The binder covered a mixed surface on excinuclease ABC subunit C from Roseivirga: a strand with neighbouring helices and loops, where acidic side chains lay beside hydrophobic and aromatic ones. All structures and outcomes here came from model predictions, not from experiments.

Target sequence: MAYGGSVYILTNKNKTTLYTGVTSDLGARLRQHRNKAFPNSFTARYNLTVLVYMEHFSSIEEAIQREKAIKAKTRANKEKLIDSVNPNWDDLANEVLNW

Starting antibody Fv: VH: EVQLLESGGGLVQPGGSLRLSCAASGFHLFVYDMSWVRQAPGKGLEWVSAIEGPRGTTYYADSVKGRFTISRDNSKNTLYLQMNSLRAEDTAVYYCAKSKLFKNVLAFWGQGTLVTVSS VL: DIQMTQSPSSLSASVGDRVTITCRASQSISSYLNWYQQKPGKAPKLLIYAASKLASGVPSRFSGSGSGTDFTLTISSLQPEDFATYYCQQDYSYPFTFGQGTKVEIK

Backbone model:
């Protein structure tokens, strides 16, 4: 715990569905999403494999509070958040999975 | 492959201004903490400024606070250092540097751009 | 600000020598200590991070140790390409200060 927590947003290939999550280990979590470790989960059922936003905190408690704040946003405001840092909506997963 | 290319250095008079650029390729700049570090001729390394990844919080050494502004344009994948009210002691090679993911260590450095502040 | 003091400021050594450089922080920085190598006319290169973790591509003759305030970089058998200036840096708190450098020269 040592190492904090991450808030992230996933989308599908067509960018029609957004999912906000929080985890203590973003690399492991992304591998789980890609391997469909939980095939009945929302992210598996809607093929949400594209990582478009991430934010790291020194404590998991801070990350959880940030996740709640992001989840409370409208779709339009989530899009503004993503656009503010990742205007091309590039998949950021390789930044995480290669480290 | 990770690449960092600094530009914008040159000769400037005291009191003048200069903007440095650092073009990044091979990674998404906003994901990482990015820093400027300088080295005066014949001297050691001095950390100057940093901008945190997605949050974009900025930090400055006391020697440059109020005069220098770090910023970025995420759509161009480019980091900037606006330097105002330049002084002779600002003469240095300025490096931009990329952190490791979620860490502050400066894992990759550009080759630097020389700023000379002289009458 | 956390001051970083390196010792020695310079040293002369022969190929094959064991070289030890120390770095002291003015307050505890846990293990948030990095080592960089810089050759003349080139940018610094990361050697060691988190006090003891070897950066990718760095030869195993380099090692780091310490925590708290006292840290050591060791080169077990000095090679011709290791003649350079070495810097420690704390990344515990802003500003992320560097030591003054240790120049390693050929004897």
């Amino acid at each position: 715990m040592a190492y904090g927590g991450s808030v992230y947003i996933l989308t599908n290939k067509n960018k029609t569905t957004l999912y906000t999550g929080v985890t203590s280990d973003l690399g492991a979590r992304l591998r789980q999403h890609r391997n469909k470790a939980f095939p009945n989960s929302f992210t598996a059922r809607y093929n949400l494999t594209v990582l478009v936003y991430m934010e790291h905190f020194s404590s998991i408690e801070e990350a959880i509070q940030r996740e709640k704040a992001i989840k409370a946003k409208t779709r339009a405001n989530k899009e503004k958040l993503i656009d503010s840092v990742n205007p091309n909506w590039d998949d950021l997963a390789n930044e995480v999975l290669n480290w | 492959e990770v690449q960092l290319l600094e530009s914008g250095g040159g000769l400037v008079q005291p009191g003048g201004s200069l903007r440095l650029s650092c073009a990044a390729s091979g990674f998404h700049l906003f994901v990482y903490d990015m820093s400027w570090v300088r080295q005066a001729p014949g001297k050691g390394l001095e950390w100057v400024s940093a901008i945190e990844g997605p949050r974009g919080t900025t930090y400055y050494a006391d020697s440059v606070k109020g005069r220098f502004t770090i910023s970025r344009d995420n759509s161009k994948n480019t980091l900037y250092l606006q330097m105002n009210s330049l002084r002779a002691e600002d003469t240095a090679v300025y490096y931009c540097a990329k952190s490791k993911l979620f860490k502050n260590v400066l894992a990759f450095w550009g080759q630097g751009t020389l700023v000379t502040v002289s009458s | 600000d956390i001051q970083m003091t390196q010792s020695p400021s310079s040293l002369s050594a022969s190929v094959g020598d064991r070289v030890t450089i120390t770095c002291r922080a003015s307050q505890s920085i846990s293990s948030y200590l990095n080592w960089y190598q810089q050759k003349p006319g080139k940018a610094p290169k990361l050697l060691i991070y988190a006090a003891s973790k070897l950066a990718s591509g760095v030869p195993s003759r380099f090692s780091g140790s310490g925590s708290g305030t006292d840290f050591t970089l060791t080169i077990s058998s000095l090679q011709p390409e290791d003649f350079a200036t070495y810097y420690c840096q704390q990344d515990y708190s802003y500003p992320f200060t560097f030591g003054q450098g240790t120049k390693v020269e050929i004897k």

Binder residues carry H: for the heavy chain or L: for the light chain, and unprefixed residues belong to the target. Numbering is sequential along each chain, not an antibody scheme. The starting design, which served as the first baseline, met the target through its heavy-chain CDR loops and the framework residue H:Asn74.

## Step 1: H:Pro54 to Ala

After H:Pro54 to Ala, the predicted affinity was about the same. This CDR-H2 proline had only grazed Tyr53, Met54, Glu55 and Val85, whereas alanine rested against Glu55. Elsewhere, gains such as a hydrogen bond from H:Asn74 to the Ser84 backbone came with losses such as the H:Leu101 contact with Trp99. The ring seemed dispensable, but the baseline stayed unchanged.

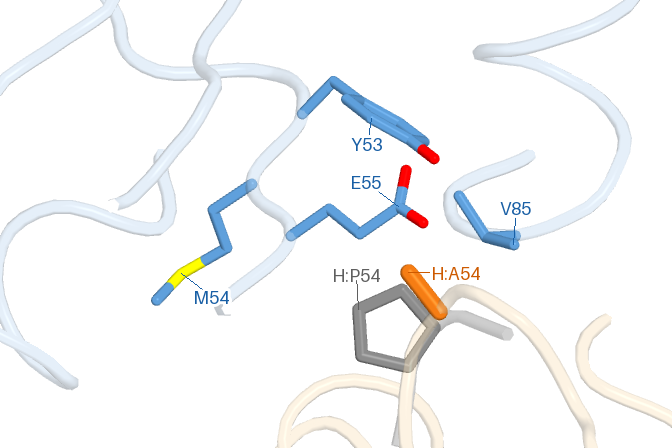
H:Pro54 to Ala, with the old side chain in gray, the new one in orange, and target residues Tyr53, Met54, Glu55 and Val85 in blue. Only one of the repeated predictions is pictured each time, with dashes for its possible hydrogen bonds; the text counts only contacts that most of the models share.

## Step 2: H:Leu101 to Val

The binder was altered by H:Leu101 to Val, and its predicted grip loosened. Leucine had reached from CDR-H3 to Val96 and Trp99. The variant could not be placed reliably, so its contacts were unknown, but a shorter side chain branching close to the backbone may have fitted this hydrophobic patch poorly. Leucine stayed.

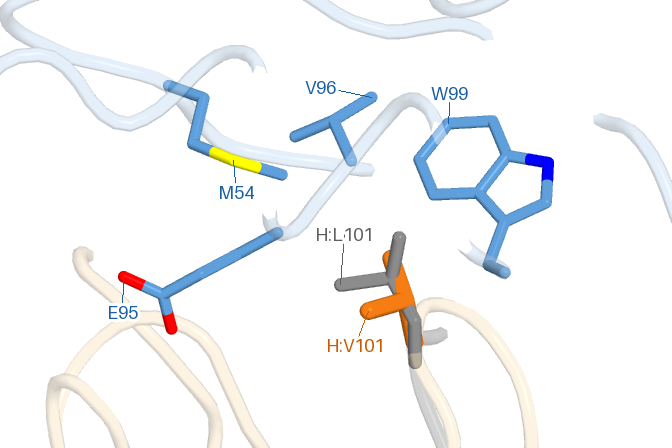
H:Leu101 to Val, shown with Met54, Glu95, Val96 and Trp99.

## Step 3: H:Pro54 to Ser

For H:Pro54 to Ser, the computed verdict was an equivalent binder. In place of proline's glancing contacts, serine lay against Glu55 and hydrogen-bonded to the Met54 backbone. A hydroxyl gives up water to make such a bond, which may be why there was no net gain. The swap was not kept.

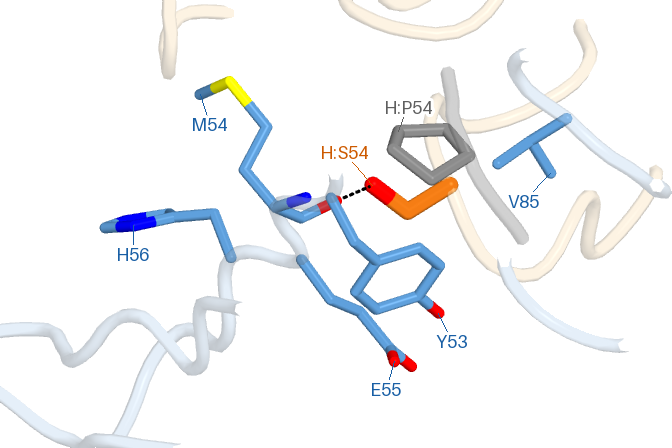
H:Pro54 to Ser, beside Val85 and the strand from Tyr53 to His56.

## Step 4: H:Phe30 to Ile

After H:Phe30 to Ile, the predicted affinity was far lower. This CDR-H1 ring had lain across Val85, Asn86 and Leu92, and isoleucine gave no trustworthy bound structure. Hydrophobicity alone was apparently not enough, perhaps because a branched side chain could not cover the patch as a flat ring did. The baseline kept phenylalanine.

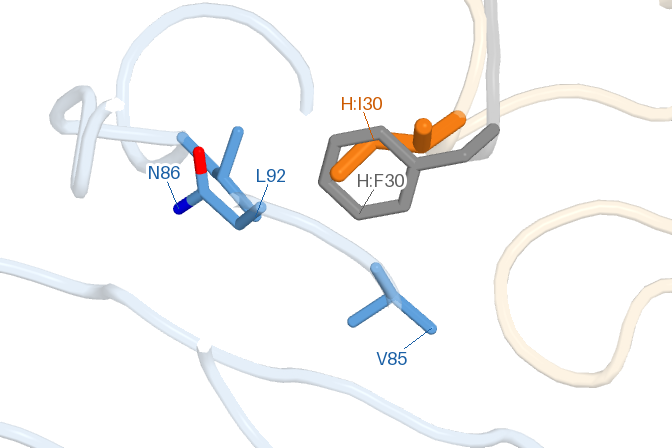
H:Phe30 to Ile, shown with Val85, Asn86 and Leu92.

## Step 5: H:Phe102 to Leu

Swapping H:Phe102 to Leu loosened the binder's modelled grip. The CDR-H3 phenylalanine had leaned on His56, while the leucine variant's position on the target was uncertain. Leucine may have matched the histidine ring less well, though there were no dependable new contacts to confirm that. The swap was dropped.

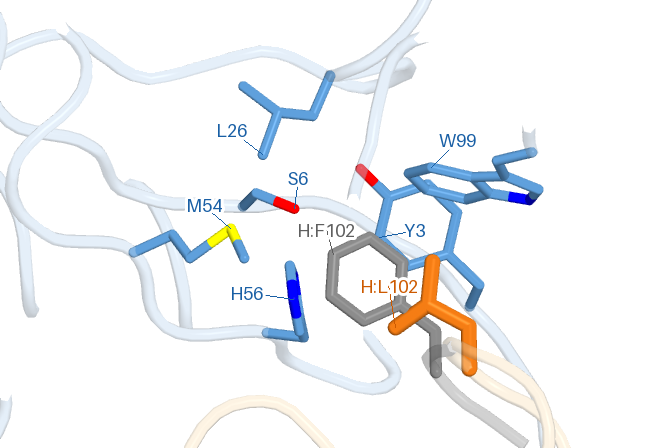
H:Phe102 to Leu, with target residues including Met54, His56 and Trp99.

## Step 6: H:His28 to Arg

For H:His28 to Arg, the predicted verdict was a severely impaired binder. This CDR-H1 histidine had hydrogen-bonded to Asp90 and Glu95 and touched Leu92, with its backbone also bonding to Glu95. Arginine offered a complementary charge but yielded no reliable pose, suggesting that side-chain geometry mattered more than charge. Histidine was retained.

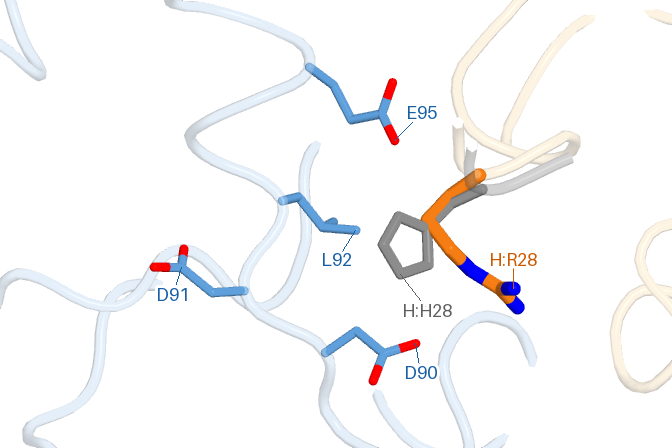
H:His28 to Arg, shown with Asp90, Asp91, Leu92 and Glu95.

## Step 7: H:Leu101 to Ile

After H:Leu101 to Ile, the computed affinity was lower, and the baseline stood. Leucine's contacts with Val96 and Trp99 gave way to a complex too uncertain to interpret. Since isoleucine matches leucine in size but branches like valine, the problem was plausibly shape.

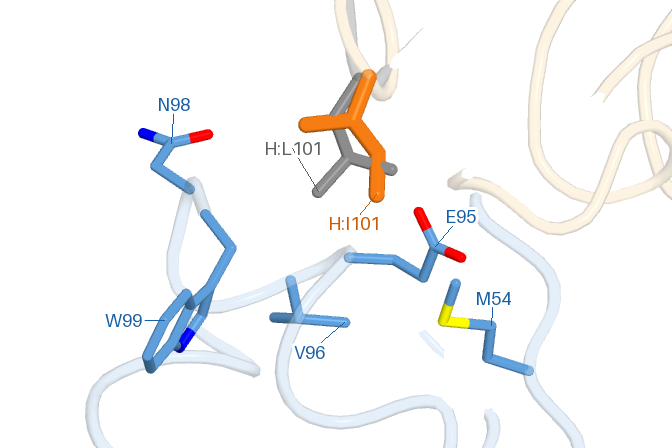
H:Leu101 to Ile, with target residues including Val96, Asn98 and Trp99.

## Step 8: H:Phe102 to Pro

The binder was altered by H:Phe102 to Pro, and its predicted grip tightened greatly. Phenylalanine had packed against His56, while proline nestled against both His56 and Trp99. Next door, H:Lys103 also met His56, and H:Asn74 gained a hydrogen bond to the Ser84 backbone. In exchange, H:Val31 lost its packing with Leu92 and Glu95, and H:Leu101 lost Val96.

Proline restricts the backbone and offers a compact ring that sits well against aromatic side chains. It may have held CDR-H3 in a favorable shape, which leucine would not have enforced. This variant became the baseline.

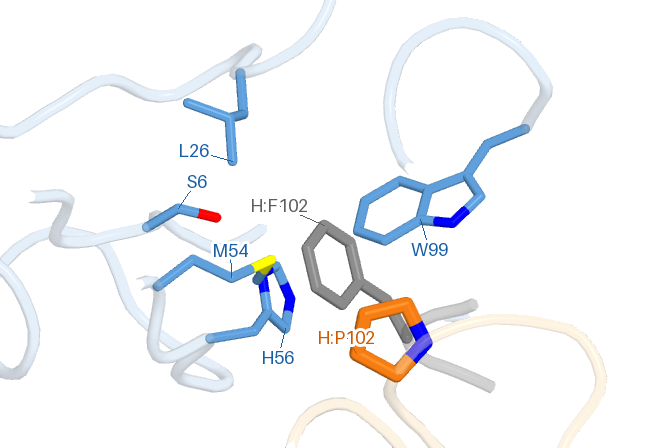
H:Phe102 to Pro, with target residues including Met54, His56 and Trp99.

## Step 9: H:Asn104 to Lys

For H:Asn104 to Lys, the computed verdict was an improved binder. Neither residue made a lasting target contact from this CDR-H3 position, and H:Lys103 lost its packing against His56, so the contacts did not explain the gain. Longer-range attraction to the target's acidic groups was one possibility. The swap joined H:Pro102 in the baseline.

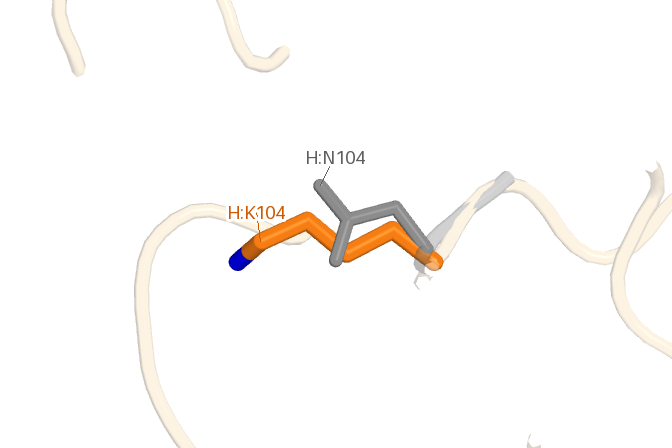
H:Asn104 to Lys, with no target residue near enough to be drawn.

## Step 10: H:Phe30 to Trp

After H:Phe30 to Trp, the predicted affinity was essentially unchanged. Tryptophan preserved the contacts with Val85, Asn86 and Leu92, reached Tyr53 and hydrogen-bonded to the Val85 backbone. H:Pro54 also settled against Val85, but H:Asn74 lost its bond to Ser84, perhaps offsetting the gains. Either aromatic ring seemed to suit the patch, and phenylalanine stayed.

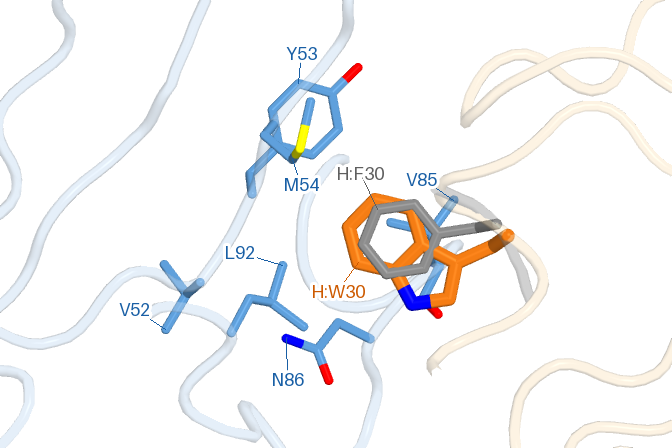
H:Phe30 to Trp, with target residues including Tyr53, Val85, Asn86 and Leu92.

## Step 11: H:Leu101 to Gly

Changing H:Leu101 to Gly loosened the modelled grip. In this baseline leucine rested on Trp99, which glycine hardly reached. The salt bridge from H:Arg55 to Glu55 and the bond from H:Asn74 to Ser84 also disappeared, despite some new packing elsewhere. Lost hydrophobic cover and a floppier loop were both plausible causes, and the swap was discarded.

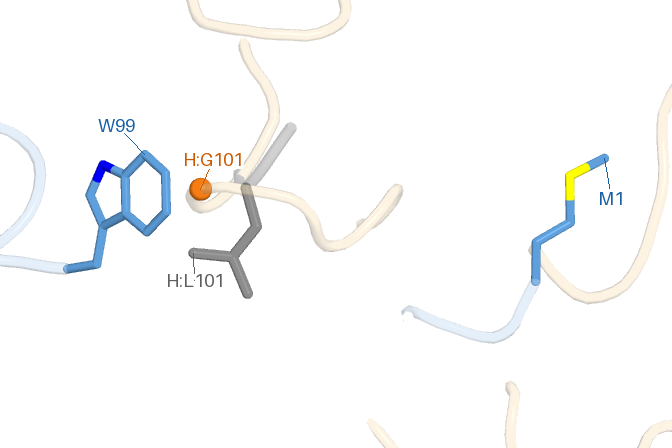
H:Leu101 to Gly, shown with Met1 and Trp99.

## Step 12: H:Lys103 to Gly

For H:Lys103 to Gly, the predicted verdict was an impaired binder. Lysine had only brushed His56, and glycine made no consistent contact. So small a difference explained little, and the cost may instead have come from removing a positive charge or making CDR-H3 more flexible. Lysine remained.

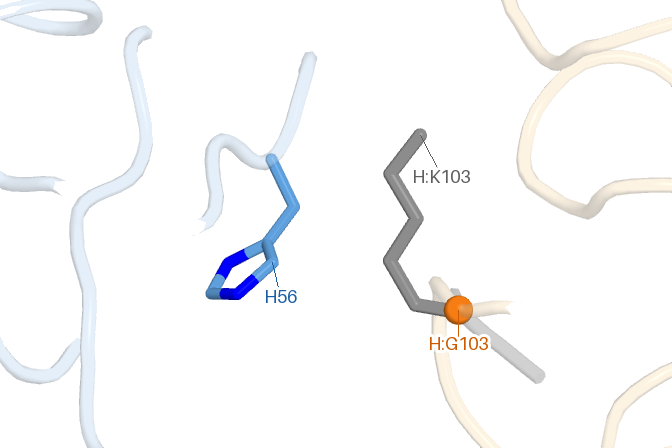
H:Lys103 to Gly, shown with His56.

## Step 13: H:Tyr32 to Phe

After H:Tyr32 to Phe, the computed affinity was much lower. In the baseline, this CDR-H1 tyrosine packed against Glu95 and Trp99 and hydrogen-bonded to both. Phenylalanine kept only the packing with Trp99. Because the swap removed just the hydroxyl, its hydrogen bonds were the likely source of the difference. Tyrosine was kept.

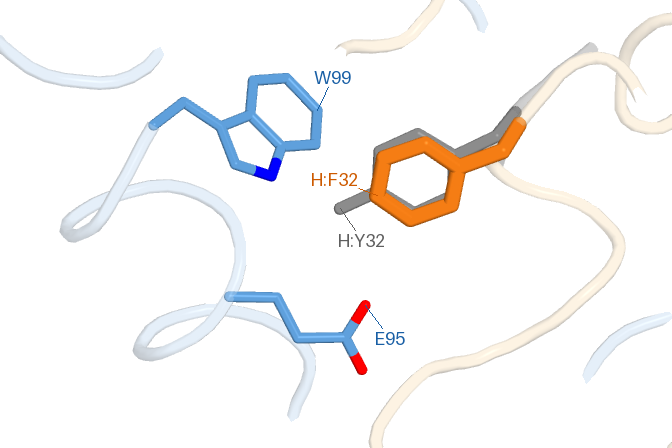
H:Tyr32 to Phe, beside Glu95 and Trp99.

## Step 14: H:Phe30 to Lys

The binder was altered by H:Phe30 to Lys, and its predicted grip loosened sharply. Lysine still met Val85 but let go of Asn86 and Leu92. The antibody shifted, picking up other contacts with Val85 and Phe57 while losing the H:His28 backbone bond to Glu95 and the hold of H:Tyr32 on Trp99. An aromatic ring here probably helped seat all of CDR-H1. The baseline was unchanged.

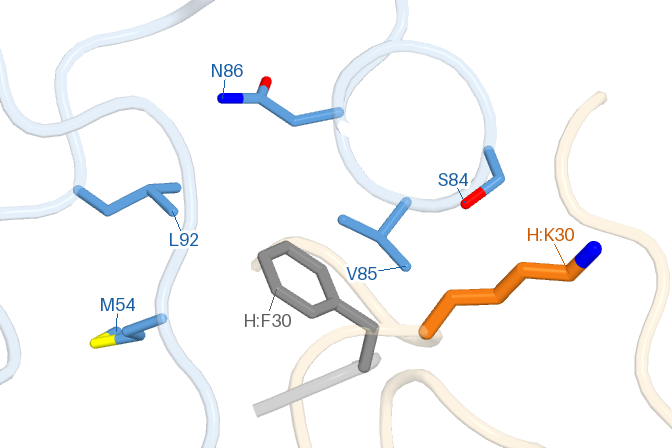
H:Phe30 to Lys, with target residues including Val85, Asn86 and Leu92.

## Step 15: H:Phe27 to Tyr

For H:Phe27 to Tyr, the modelled verdict was an impaired binder. Both rings merely skimmed Glu95, so direct contact did not account for it. Nearby, H:His28 gained packing with Glu95 while H:Tyr32 lost its packing with Glu95 and Trp99, hinting that the added hydroxyl disturbed CDR-H1. The swap was not carried forward.

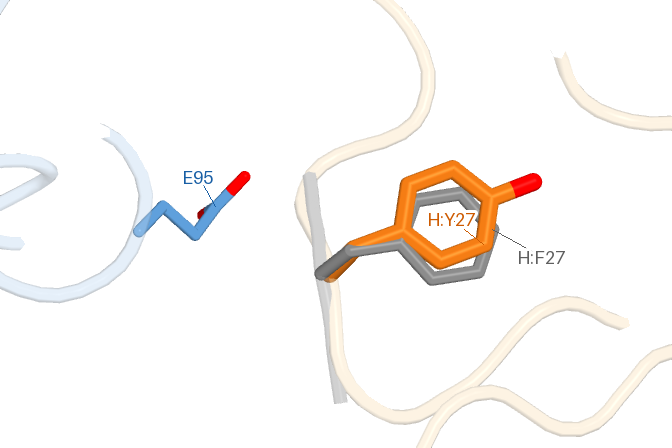
H:Phe27 to Tyr, shown with Glu95.

## Step 16: H:Arg55 to Ser

After H:Arg55 to Ser, the predicted affinity was lower. The CDR-H2 arginine had formed a salt bridge with Glu55 while sitting near the target's positively charged Arg66. Serine removed that like-charge pairing but scarcely reached Glu55. The bridge seemed to be worth more than any repulsion cost, and arginine stayed.

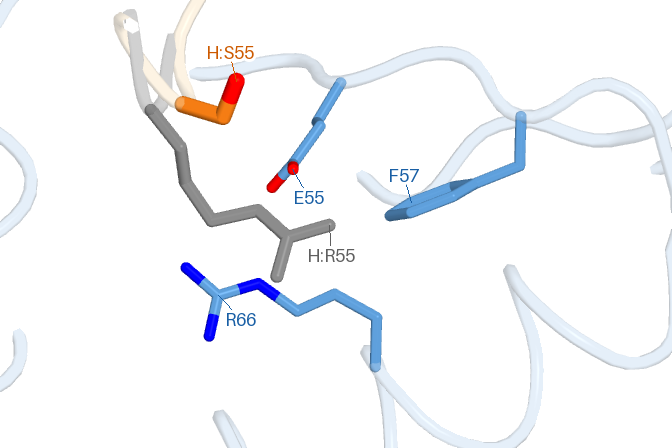
H:Arg55 to Ser, shown with Glu55, Phe57 and Arg66.

## Step 17: H:His28 to Lys

Swapping H:His28 to Lys greatly loosened the computed grip. Lysine made a salt bridge with Asp90, lay along Asp90, Leu92 and Glu95, and kept the backbone bond to Glu95. However, histidine's side-chain hydrogen bonds to both acids were gone, and H:Tyr32 lost its packing with Glu95 and Trp99. As with arginine, a long cation apparently could not replace a compact ring linking the acids. The swap was dropped.

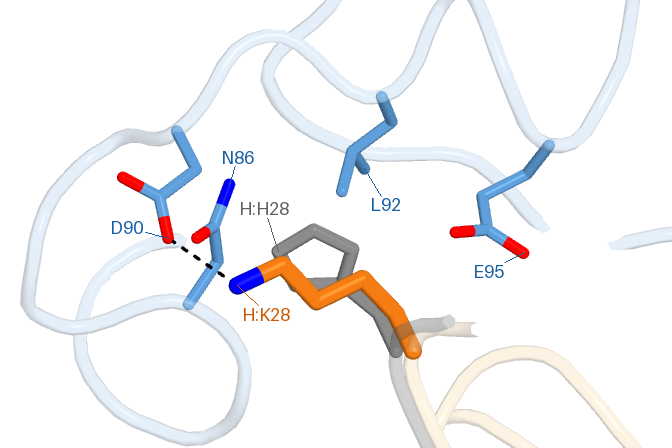
H:His28 to Lys, shown with Asn86, Asp90, Leu92 and Glu95.

## Step 18: H:Phe27 to Lys

For H:Phe27 to Lys, the predicted verdict was a heavily impaired binder. Phenylalanine had grazed Glu95, and lysine did no more than graze Asp90 and Glu95, yet the antibody moved on the target. H:His28 lost its backbone bond to Glu95 and H:Tyr32 lost Trp99, although CDR-H2 and CDR-H3 found new contacts. Together with the tyrosine result, this suggested that H:Phe27 supported the loop's shape. It stayed in the baseline.

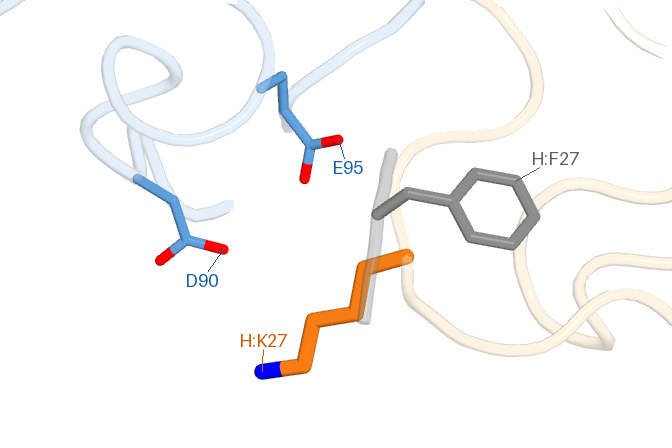
H:Phe27 to Lys, shown with Asp90 and Glu95.

The best design overall carried H:Phe102 to Pro and H:Asn104 to Lys. It was predicted to bind far better than the starting antibody, with a confidently modelled interface.

Final design: VH: EVQLLESGGGLVQPGGSLRLSCAASGFHLFVYDMSWVRQAPGKGLEWVSAIEGPRGTTYYADSVKGRFTISRDNSKNTLYLQMNSLRAEDTAVYYCAKSKLPKKVLAFWGQGTLVTVSS VL: DIQMTQSPSSLSASVGDRVTITCRASQSISSYLNWYQQKPGKAPKLLIYAASKLASGVPSRFSGSGSGTDFTLTISSLQPEDFATYYCQQDYSYPFTFGQGTKVEIK

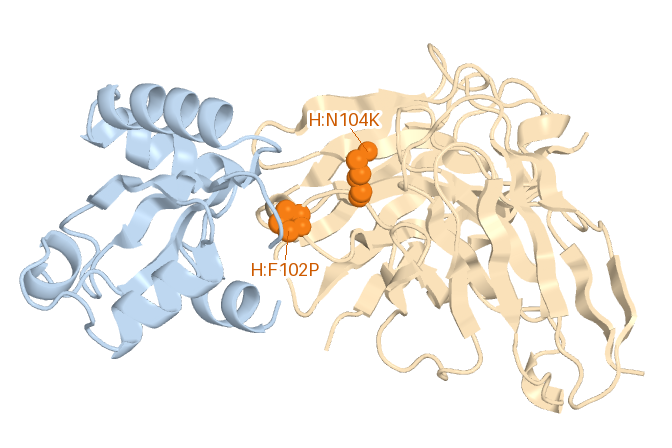
The whole final complex, with the target in pale blue, the binder in pale orange, and the changed side chains H:Pro102 and H:Lys104 as orange spheres.

Taken together, the predictions favored a precisely arranged CDR-H1. That meant histidine at H:28 to link Asp90 and Glu95, phenylalanine or tryptophan at H:30 to cover Val85, Asn86 and Leu92, and tyrosine at H:32 to hydrogen-bond with Glu95 and Trp99. Phenylalanine at H:27 was preferred despite hardly touching the target.

In CDR-H3, they favored leucine at H:101 against Trp99, proline at H:102 against His56 and Trp99, and lysines at H:103 and H:104, whose benefit the contacts left unexplained. In CDR-H2, arginine at H:55 suited Glu55, while H:54 accepted proline, alanine or serine about equally.

The swaps to avoid most, by these predictions, were long cations at H:28, isoleucine or lysine at H:30, lysine at H:27 and removal of the H:Tyr32 hydroxyl. Beta-branched residues or glycine at H:101 and leucine at H:102 carried smaller but clear costs. Even on this partly acidic surface, added positive charge was favored only where it displaced no ring that packed against the target or appeared to support a loop.